The binder covers a surface formed by the target's N-terminal helix, the strand that follows it, and a neighboring strand and loop, where exposed hydrophobic side chains lie among charged ones. The target is a bacterial Pleckstrin homology domain-containing protein from Turicibacter.

Target sequence: MSFMQKLSGNSVEIHPDKVDEKFKRILTSDEEIKFAFKSFRDYIVLTNKRLILSDVQGVTGSKVEYVNIPYHKISCFSLEAAGTVDLDVDFKIWVSGYGVIEKTIARGVNVTEVSKILAAYIC

Starting minibinder, 66 residues: PEFSDDEIEEAVRYFKENFDIEIDDEDAWVRFYLNDPDDEDKENSGTYELYYKDGEPRIRKIADAQ

Backbone model:
């Protein structure tokens, strides 16, 4: 079985330094990335200030939308493992004034760490 | 588990082509999950890290399957 056949899920955790330079330009001078997660071209980033979701649009990726979610606007969050196999985890957040955001993150990523970061900044 | 040079090169190409991630310095890594259905005891399934050291890419296992 080849490497690609064994790879589970379509998203991965990356070193914060490998986050796209365009993404880094929207960070403030005292902002630090605590966790970075990439699903093909889209990012889920937890900083010491906010949750940032990027949505890369178009065939060439020429448009990028950044959804900035201050931690104090998150009413609750959930992390749910899908099914009975080691697959992606469903991540939901309820954002005051916006609605519910649902994302899929890879099971092999440290879900416990993501939960602890959110708890530390929200609660 | 050990990965051949060809498997490591396949992994590097995969992450560059599909995720636009280059593993080209020692502050670069990507962590991913491998599921090996032929491994009944799940000895080779788990979380792995592709990283860069001593001028070359490498893969190591960082967590067992849950």
């Amino acid at each position: 079985m080849s490497f690609m056949q064994k790879l589970s899920g379509n998203s991965v955790e990356i070193h914060p330094d490998k986050v796209d330079e365009k993404f880094k330009r929207i960070l403030t001078s005292d902002e630090e990335i605590k966790f970075a997660f990439k699903s093909f071209r889209d990012y889920i980033v937890l900083t010491n200030k906010r949750l940032i979701l990027s949505d890369v649009q178009g065939v060439t990726g020429s448009k990028v939308e950044y959804v900035n979610i201050p931690y104090h606007k998150i009413s609750c969050f959930s992390l749910e493992a899908a099914g009975t196999v080691d697959l992606d985890v469903d991540f939901k957040i309820w954002v005051s004034g916006y609605g519910v955001i649902e994302k899929t993150i890879a099971r092999g990523v440290n879900v416990t760490e993501v939960s602890k970061i959110l708890a530390a900044y929200i609660c | 588990p050990e990965f051949s040079d060809d498997e490591i090169e396949e992994a590097v190409r995969y992450f560059k082509e599909n995720f636009d991630i280059e593993i080209d310095d020692e502050d670069a890594w990507v962590r991913f999950y491998l599921n090996d259905p032929d491994d009944e005891d799940k000895e080779n399934s788990g979380t792995y890290e592709l990283y860069y050291k001593d001028g070359e890419p490498r893969i190591r296992k960082i967590a067992d399957a849950q």

All structures, and every verdict on whether a mutation strengthens, weakens or maintains binding, come from computation rather than measurement. Residues belong to the binder unless marked as the target's.

The first variant changes Phe19 to Tyr and Trp29 to His. Phe19, in the first helix, rests against target Asn10, Val12 and Lys38 through Phe40; loop residue Trp29 lies along target Glu13, Ile14 and His15. Predicted affinity is far lower. No reliable complex emerges, and neither mutation can be blamed separately.

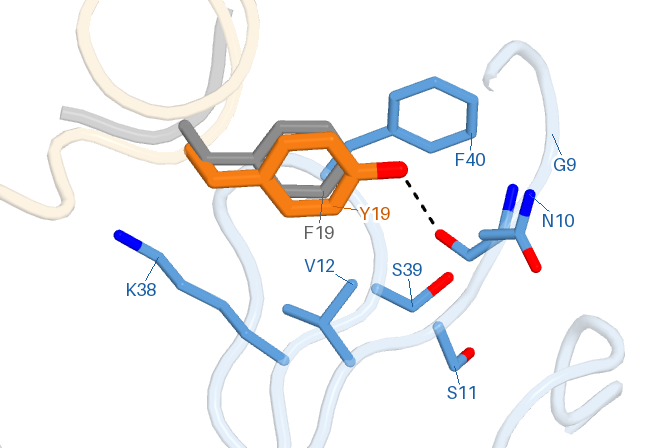
Phe19 to Tyr near target Asn10, Val12 and Phe40, with the old side chain gray, the new one orange and target residues blue. Only one of the repeated predictions is pictured each time, with dashes for its possible hydrogen bonds; the description keeps to bonds found in a majority of the models.

Next come three loop mutations: Asp27 to Ser, Trp29 to Tyr and Lys42 to Glu. Asp27 makes a backbone hydrogen bond with target His15 near the like-charged target Asp17, Trp29 covers the target strand, and Lys42 has no lasting contact. Predicted binding is essentially unchanged, so the starting design stays. Ser27 meets target Asp17, while Tyr29 keeps target Ile14 and His15 but loses target Glu13. Reduced repulsion may offset reduced packing.

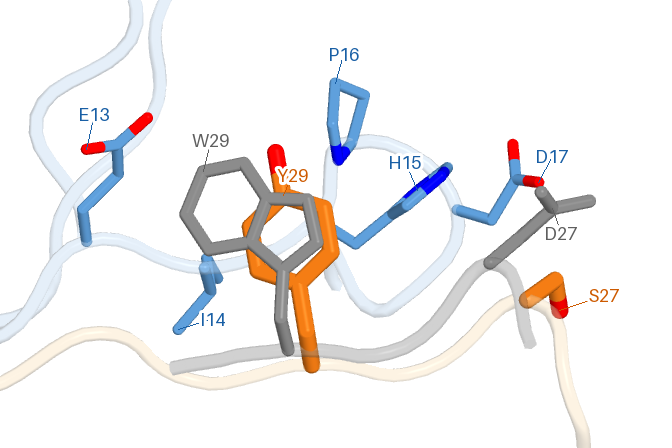
Trp29 to Tyr and Asp27 to Ser, along target Glu13 through Asp17.

Phe19 to Tyr, Asp27 to Ser and Trp29 to His together alter contacts around target Phe40 and His15. The combination is expected to hurt greatly. As in the first variant, the binder has no dependable placement, so Ser27 does not rescue that pair.

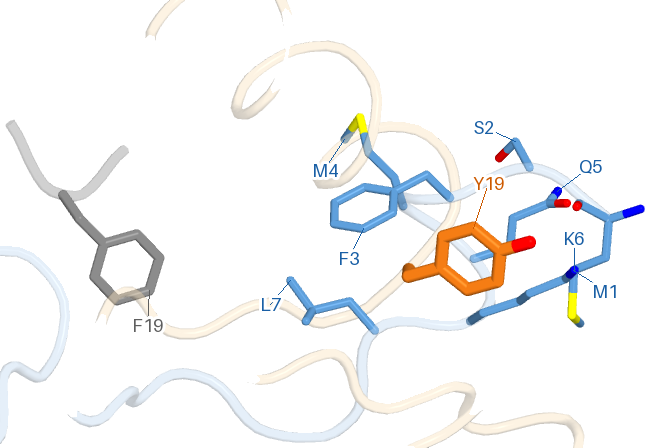
Phe19 to Tyr, overlaid on the earlier pose, with target Met1 through Leu7.

Another variant takes Tyr14 to Arg and Arg31 to Gln. Helical Tyr14 touches target Met4 and Leu7; Arg31, in the first strand, holds target Glu13 by backbone pairing and a salt bridge. This is computed to be highly unfavorable. The binding mode is unresolved, plausibly because a charge enters a hydrophobic patch while an ion pair disappears.

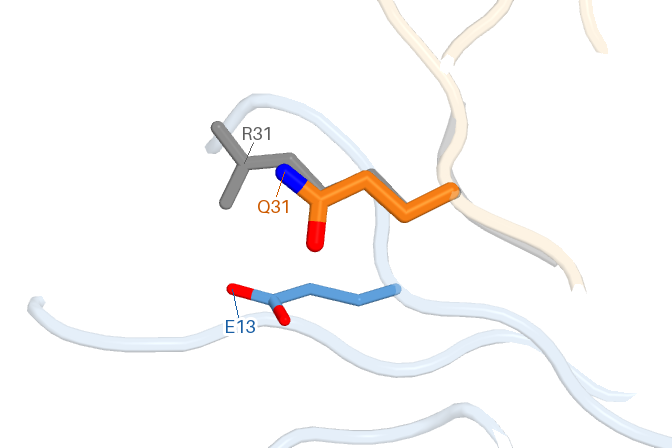
Arg31 to Gln beside target Glu13.

Asp27 to Asn neutralizes the residue near target Asp17, and Lys42 to Gly alters a loop position without a steady partner. The pair is predicted to boost binding and becomes the best design so far. Asn27 keeps the bond to target His15 and settles against target Asp17. Relief of repulsion is a plausible contributor, but the earlier Ser27 variants showed no gain, so the amide itself or Gly42 may matter.

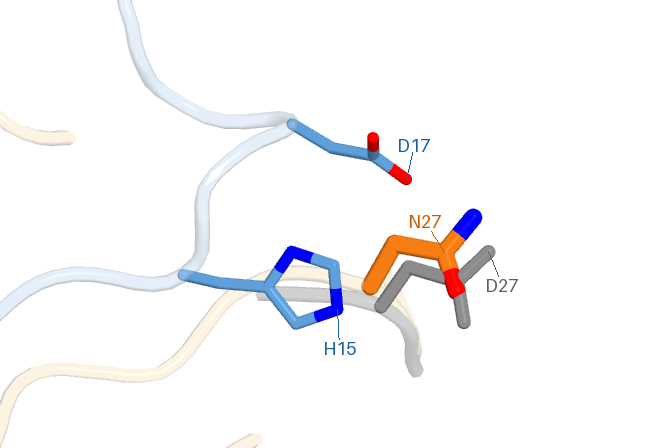
Asp27 to Asn beside target His15 and Asp17.

On that background, Phe15 to Gln changes a helix contact with target Val12, and Phe32 to Tyr a strand contact with target Phe3 and Leu7. Predicted affinity is lower. Gln15 only grazes target Val12, and Tyr32 trades target Phe3 for target Val12. Added polarity probably suits this greasy patch poorly.

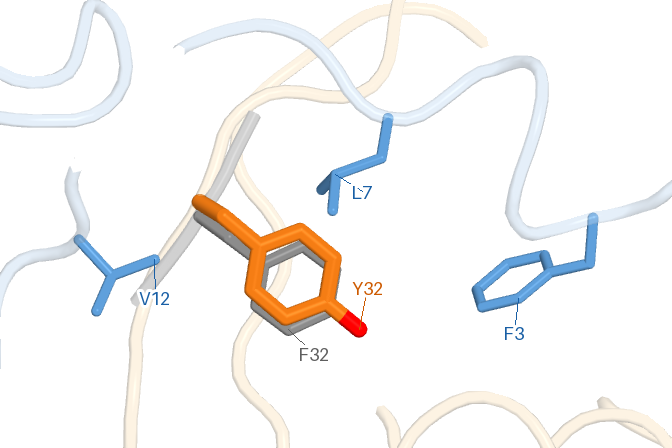
Phe32 to Tyr among target Phe3, Leu7 and Val12.

Phe15 to Gly comes with Glu22 to Lys and Tyr33 to Thr. Phe15 touches target Val12, loop residue Glu22 bonds to target Lys18, and strand residue Tyr33 pairs with target Ser8 and leans on target Arg107. The set is predicted to diminish binding sharply. No credible complex forms in the model; glycine may destabilize the helix, and Lys22 may repel target Lys18.

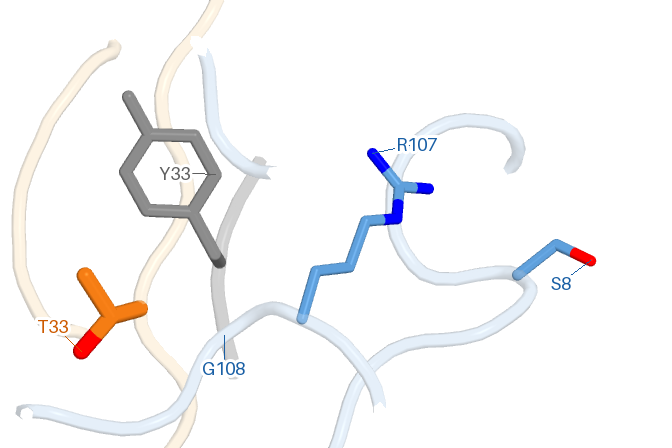
Tyr33 to Thr near target Ser8, Arg107 and Gly108.

Asn27 to Asp restores the acid beside target Asp17, while Trp29 to Val shrinks the side chain covering target Glu13 through His15. These mutations are expected to hurt severely. The binder's position becomes uncertain, perhaps through both renewed repulsion and lost aromatic surface.

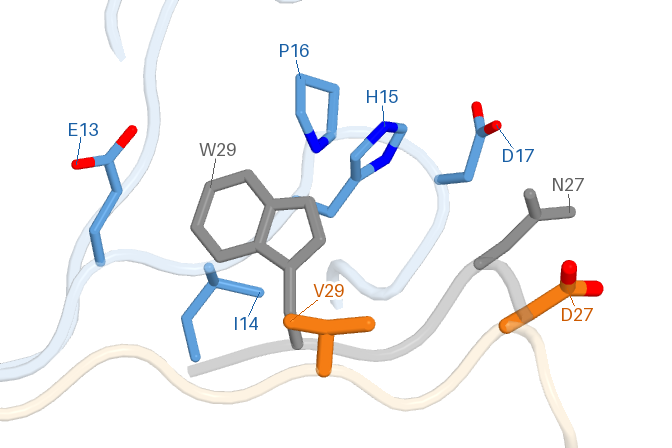
Trp29 to Val and Asn27 to Asp, along target Glu13 through Asp17.

Trp29 to Val is then paired with Pro37 to Gly, in the loop touching target Met1. Predicted affinity is much lower, with no trustworthy arrangement. Both variants share Val29, which casts suspicion on losing the ring, although neither isolates it.

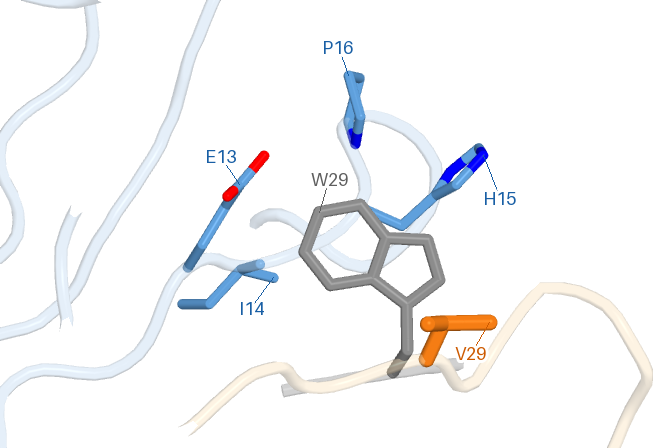
Trp29 to Val beside target Glu13 through Pro16.

Tyr14 to Phe removes a hydroxyl near target Met4 and Leu7, while Asn27 to Asp and Trp29 to Pro alter the loop along target His15. The result is computed to be strongly unfavorable. Contacts cannot be assigned, but proline lacks both the aromatic ring and a backbone NH, which may disrupt pairing with target His15.

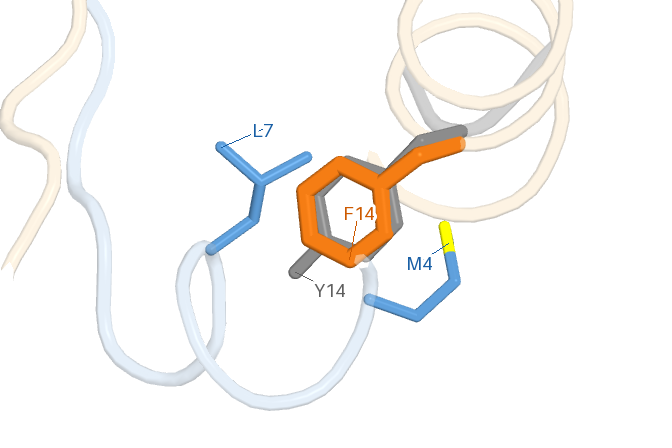
Tyr14 to Phe beside target Met4 and Leu7.

Ala11 to Leu enlarges a helix residue facing target Phe3, and Arg31 to Asp reverses the charge paired with target Glu13. Together they are predicted to diminish binding greatly. Leu11 additionally reaches target Met4 and Leu7, but Phe32 loses target Phe3. Asp31 retains backbone pairing while setting its acid beside target Glu13, so repulsion is a likely cause, possibly with crowding by leucine.

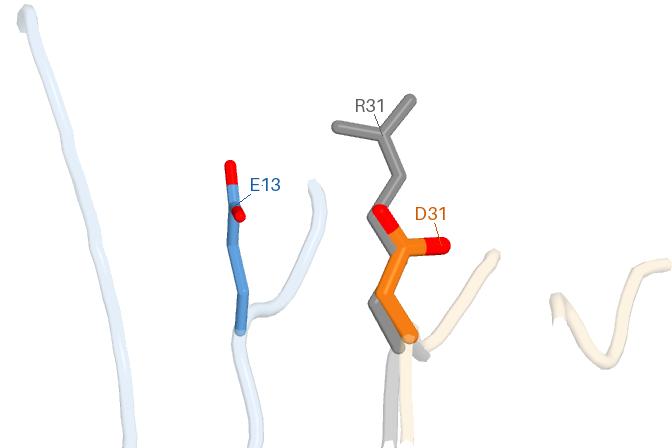
Arg31 to Asp opposite target Glu13.

The next variant combines Asn18 to Leu, Phe19 to Val and Glu22 to Phe. Both helix residues touch target Phe40, and Glu22 bonds to target Lys18. This is expected to hurt. Leu18 moves to target Val12 and Lys38, Val19 moves to target Ile14 and Tyr43, and Phe22 finds no stable partner. The shift suggests that a large ring at position 19 helps seat the helix.

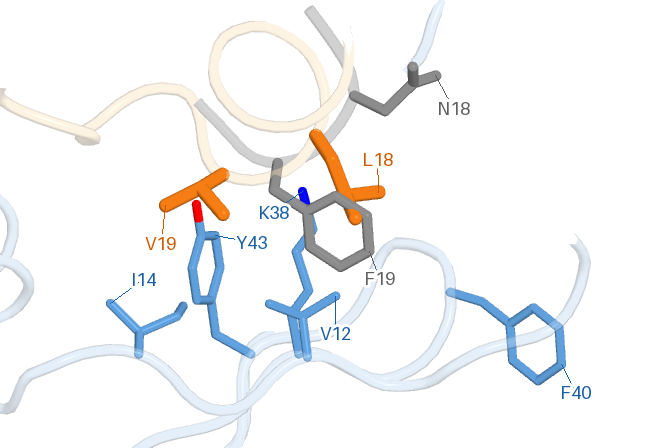
Phe19 to Val and Asn18 to Leu near target Val12, Ile14, Lys38 and Tyr43, with the old binder overlaid on the new pose.

Asp24 to Leu replaces a loop residue salt-bridged to target Lys18, and Phe32 to Asp replaces the ring against target Phe3 and Leu7. Predicted affinity is far lower, and no convincing docking remains. Burying an acid while giving up an ion pair is probably costly.

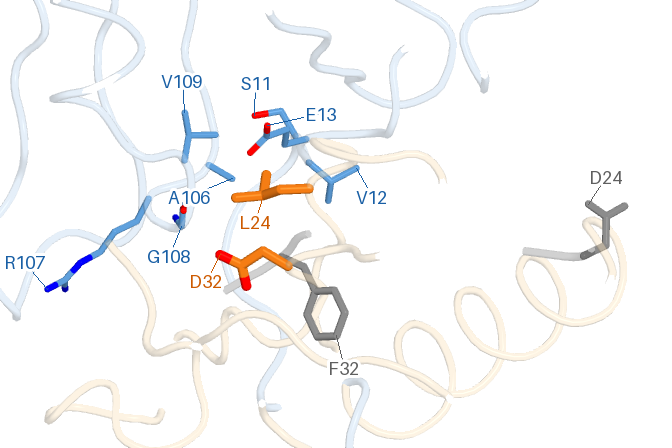
Phe32 to Asp and Asp24 to Leu, overlaid on the earlier pose, with target Ser11 through Glu13 and target Ala106 through Val109.

Asn18 to Leu and Phe19 to Tyr change the two helix residues against target Phe40. This pair is computed to be favorable and joins the best design so far. Leu18 offers target Phe40 a more hydrophobic partner, Tyr19 keeps the ring's contacts and adds a hydrogen bond to the backbone of target Asn10, and Glu17 gains a backbone bond with target Arg41. Either mutation could supply the gain. In hindsight, His29 is the likelier culprit in the earlier Tyr19 variants.

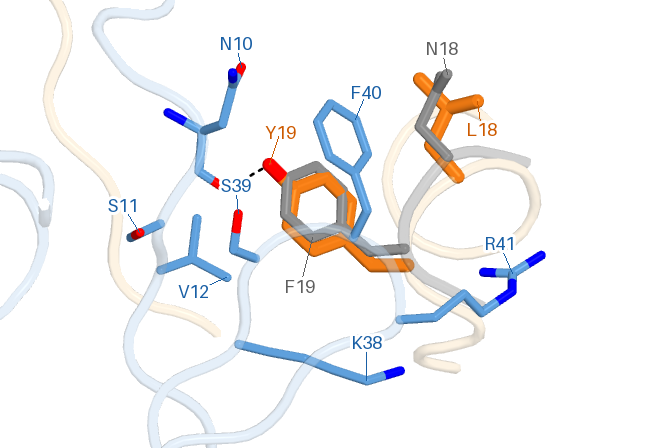
Phe19 to Tyr and Asn18 to Leu near target Asn10, Phe40 and Arg41.

Glu17 to Gln, Tyr33 to His and Gln66 to Trp follow. Glu17 bonds to target Arg41, Tyr33 touches target Ser8 and Arg107, and terminal Gln66 brushes that same Arg107. Predicted affinity holds roughly level, and the mutations are not kept. Gln17 loses its bond and His33 packs less, while Trp66 gains a backbone bond with target Arg107, so the effects may cancel.

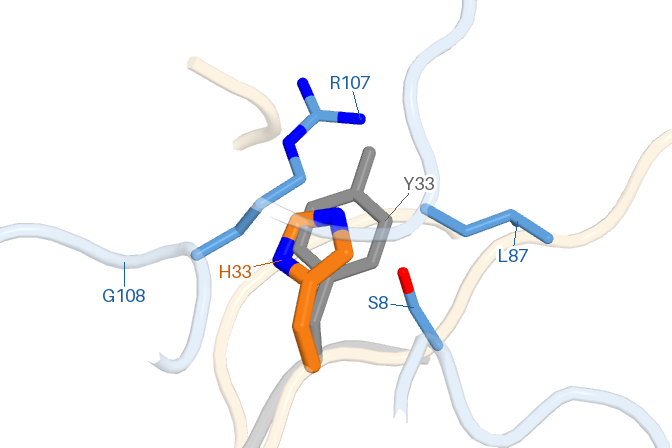
Tyr33 to His near target Ser8, Leu87 and Arg107.

Another variant makes Pro1 to Glu, Ala28 to Ser and Tyr33 to Pro. Pro1 has no regular partner, loop residue Ala28 touches target Lys18, and Tyr33 meets target Ser8 and Arg107. The trio is expected to help and is carried forward. Glu1 stays free and Ser28 keeps its contact. Pro33 preserves the backbone bond to target Ser8 and exchanges target Arg107 for target Leu87, while Phe32 gains target Val12. Proline's compact, rigid ring may fit better here, though its effect is not isolated.

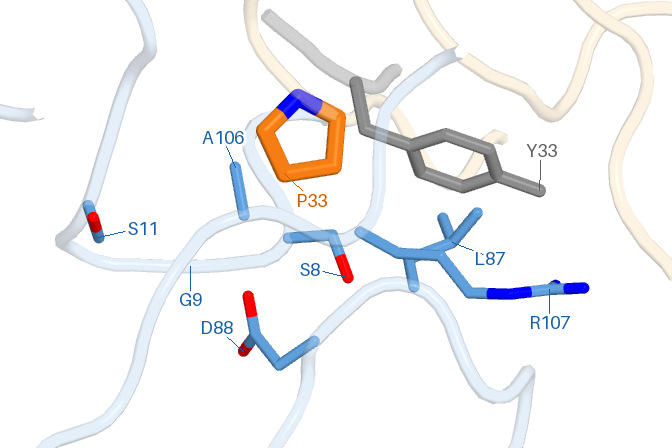
Tyr33 to Pro among target Ser8, Leu87 and Arg107.

Ser28 to Phe enlarges the residue against target Lys18, and Asp38 to Ser alters a loop residue that skims target Met1. Predicted affinity is lower. Ser38 makes no lasting contact, and Phe28 spreads onto target His15 and Asp17 as Asn27 loses packing against both and a hydrogen bond to the latter. The ring appears to displace its neighbor.

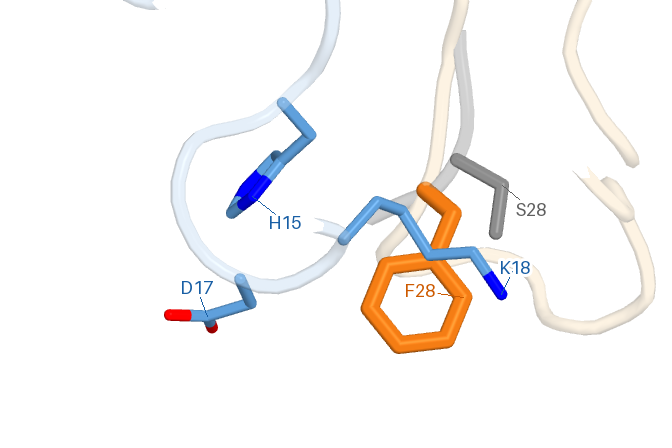
Ser28 to Phe beside target His15, Asp17 and Lys18.

Arg31 to Ile replaces the partner of target Glu13, and Ile62 to Tyr changes a third-strand residue in faint contact with target Val109. The pair is predicted to diminish binding. Tyr62 hydrogen-bonds to target Asn110 and Ile31 keeps backbone pairing, but the salt bridge disappears and Pro33 loses target Ser8. These losses probably outweigh the new bond.

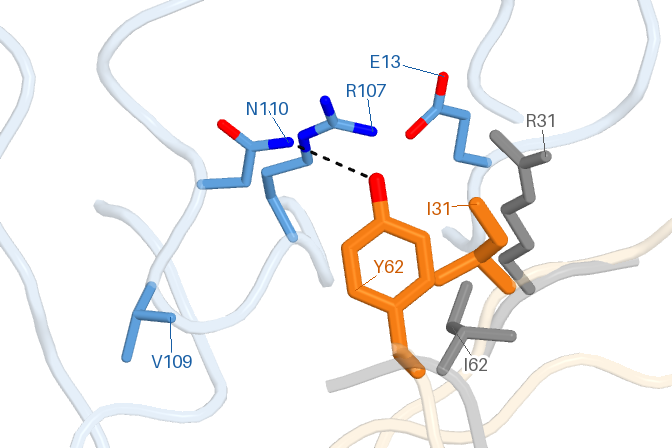
Arg31 to Ile and Ile62 to Tyr, with target Glu13, Val109 and Asn110.

The best design overall carries Pro1 to Glu, Asn18 to Leu, Phe19 to Tyr, Asp27 to Asn, Ala28 to Ser, Tyr33 to Pro and Lys42 to Gly. Its predicted affinity is far higher than the starting design's, and its interface is modelled with confidence.

Final sequence: EEFSDDEIEEAVRYFKELYDIEIDDENSWVRFPLNDPDDEDGENSGTYELYYKDGEPRIRKIADAQ

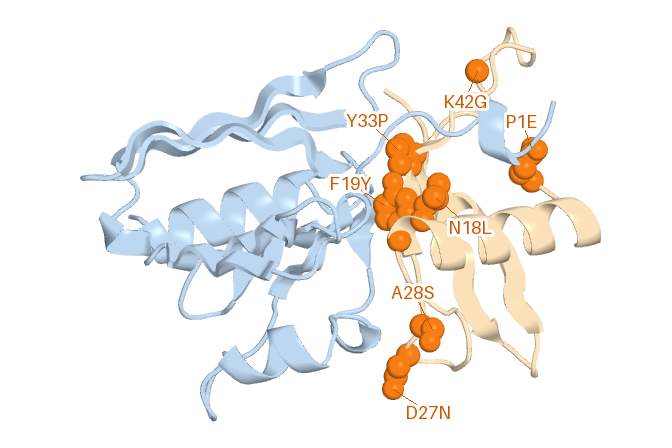
The final complex, with the target pale blue, the binder pale orange and side chains that differ from the start as orange spheres.

The predictions favor a binder that pairs its backbone with target Lys6, Ser8, Glu13 and His15, and covers target Phe3, Leu7 and Val12 with aromatic residues at positions 14, 15 and 32. They favor leucine and tyrosine at 18 and 19 against target Phe40, tryptophan or perhaps tyrosine at 29, and arginine at 31 opposite target Glu13. Around these, the preferred design has a neutral amide at 27, a small residue at 28, proline at 33, and acids at 24 and 36 facing target lysines.

The computed results argue against charge or added polarity in the hydrophobic patch, acids beside target Glu13 or Asp17, bulk at 28, valine at 19, and histidine, valine or proline at 29. Because every variant combines mutations, each single-position preference remains an inference.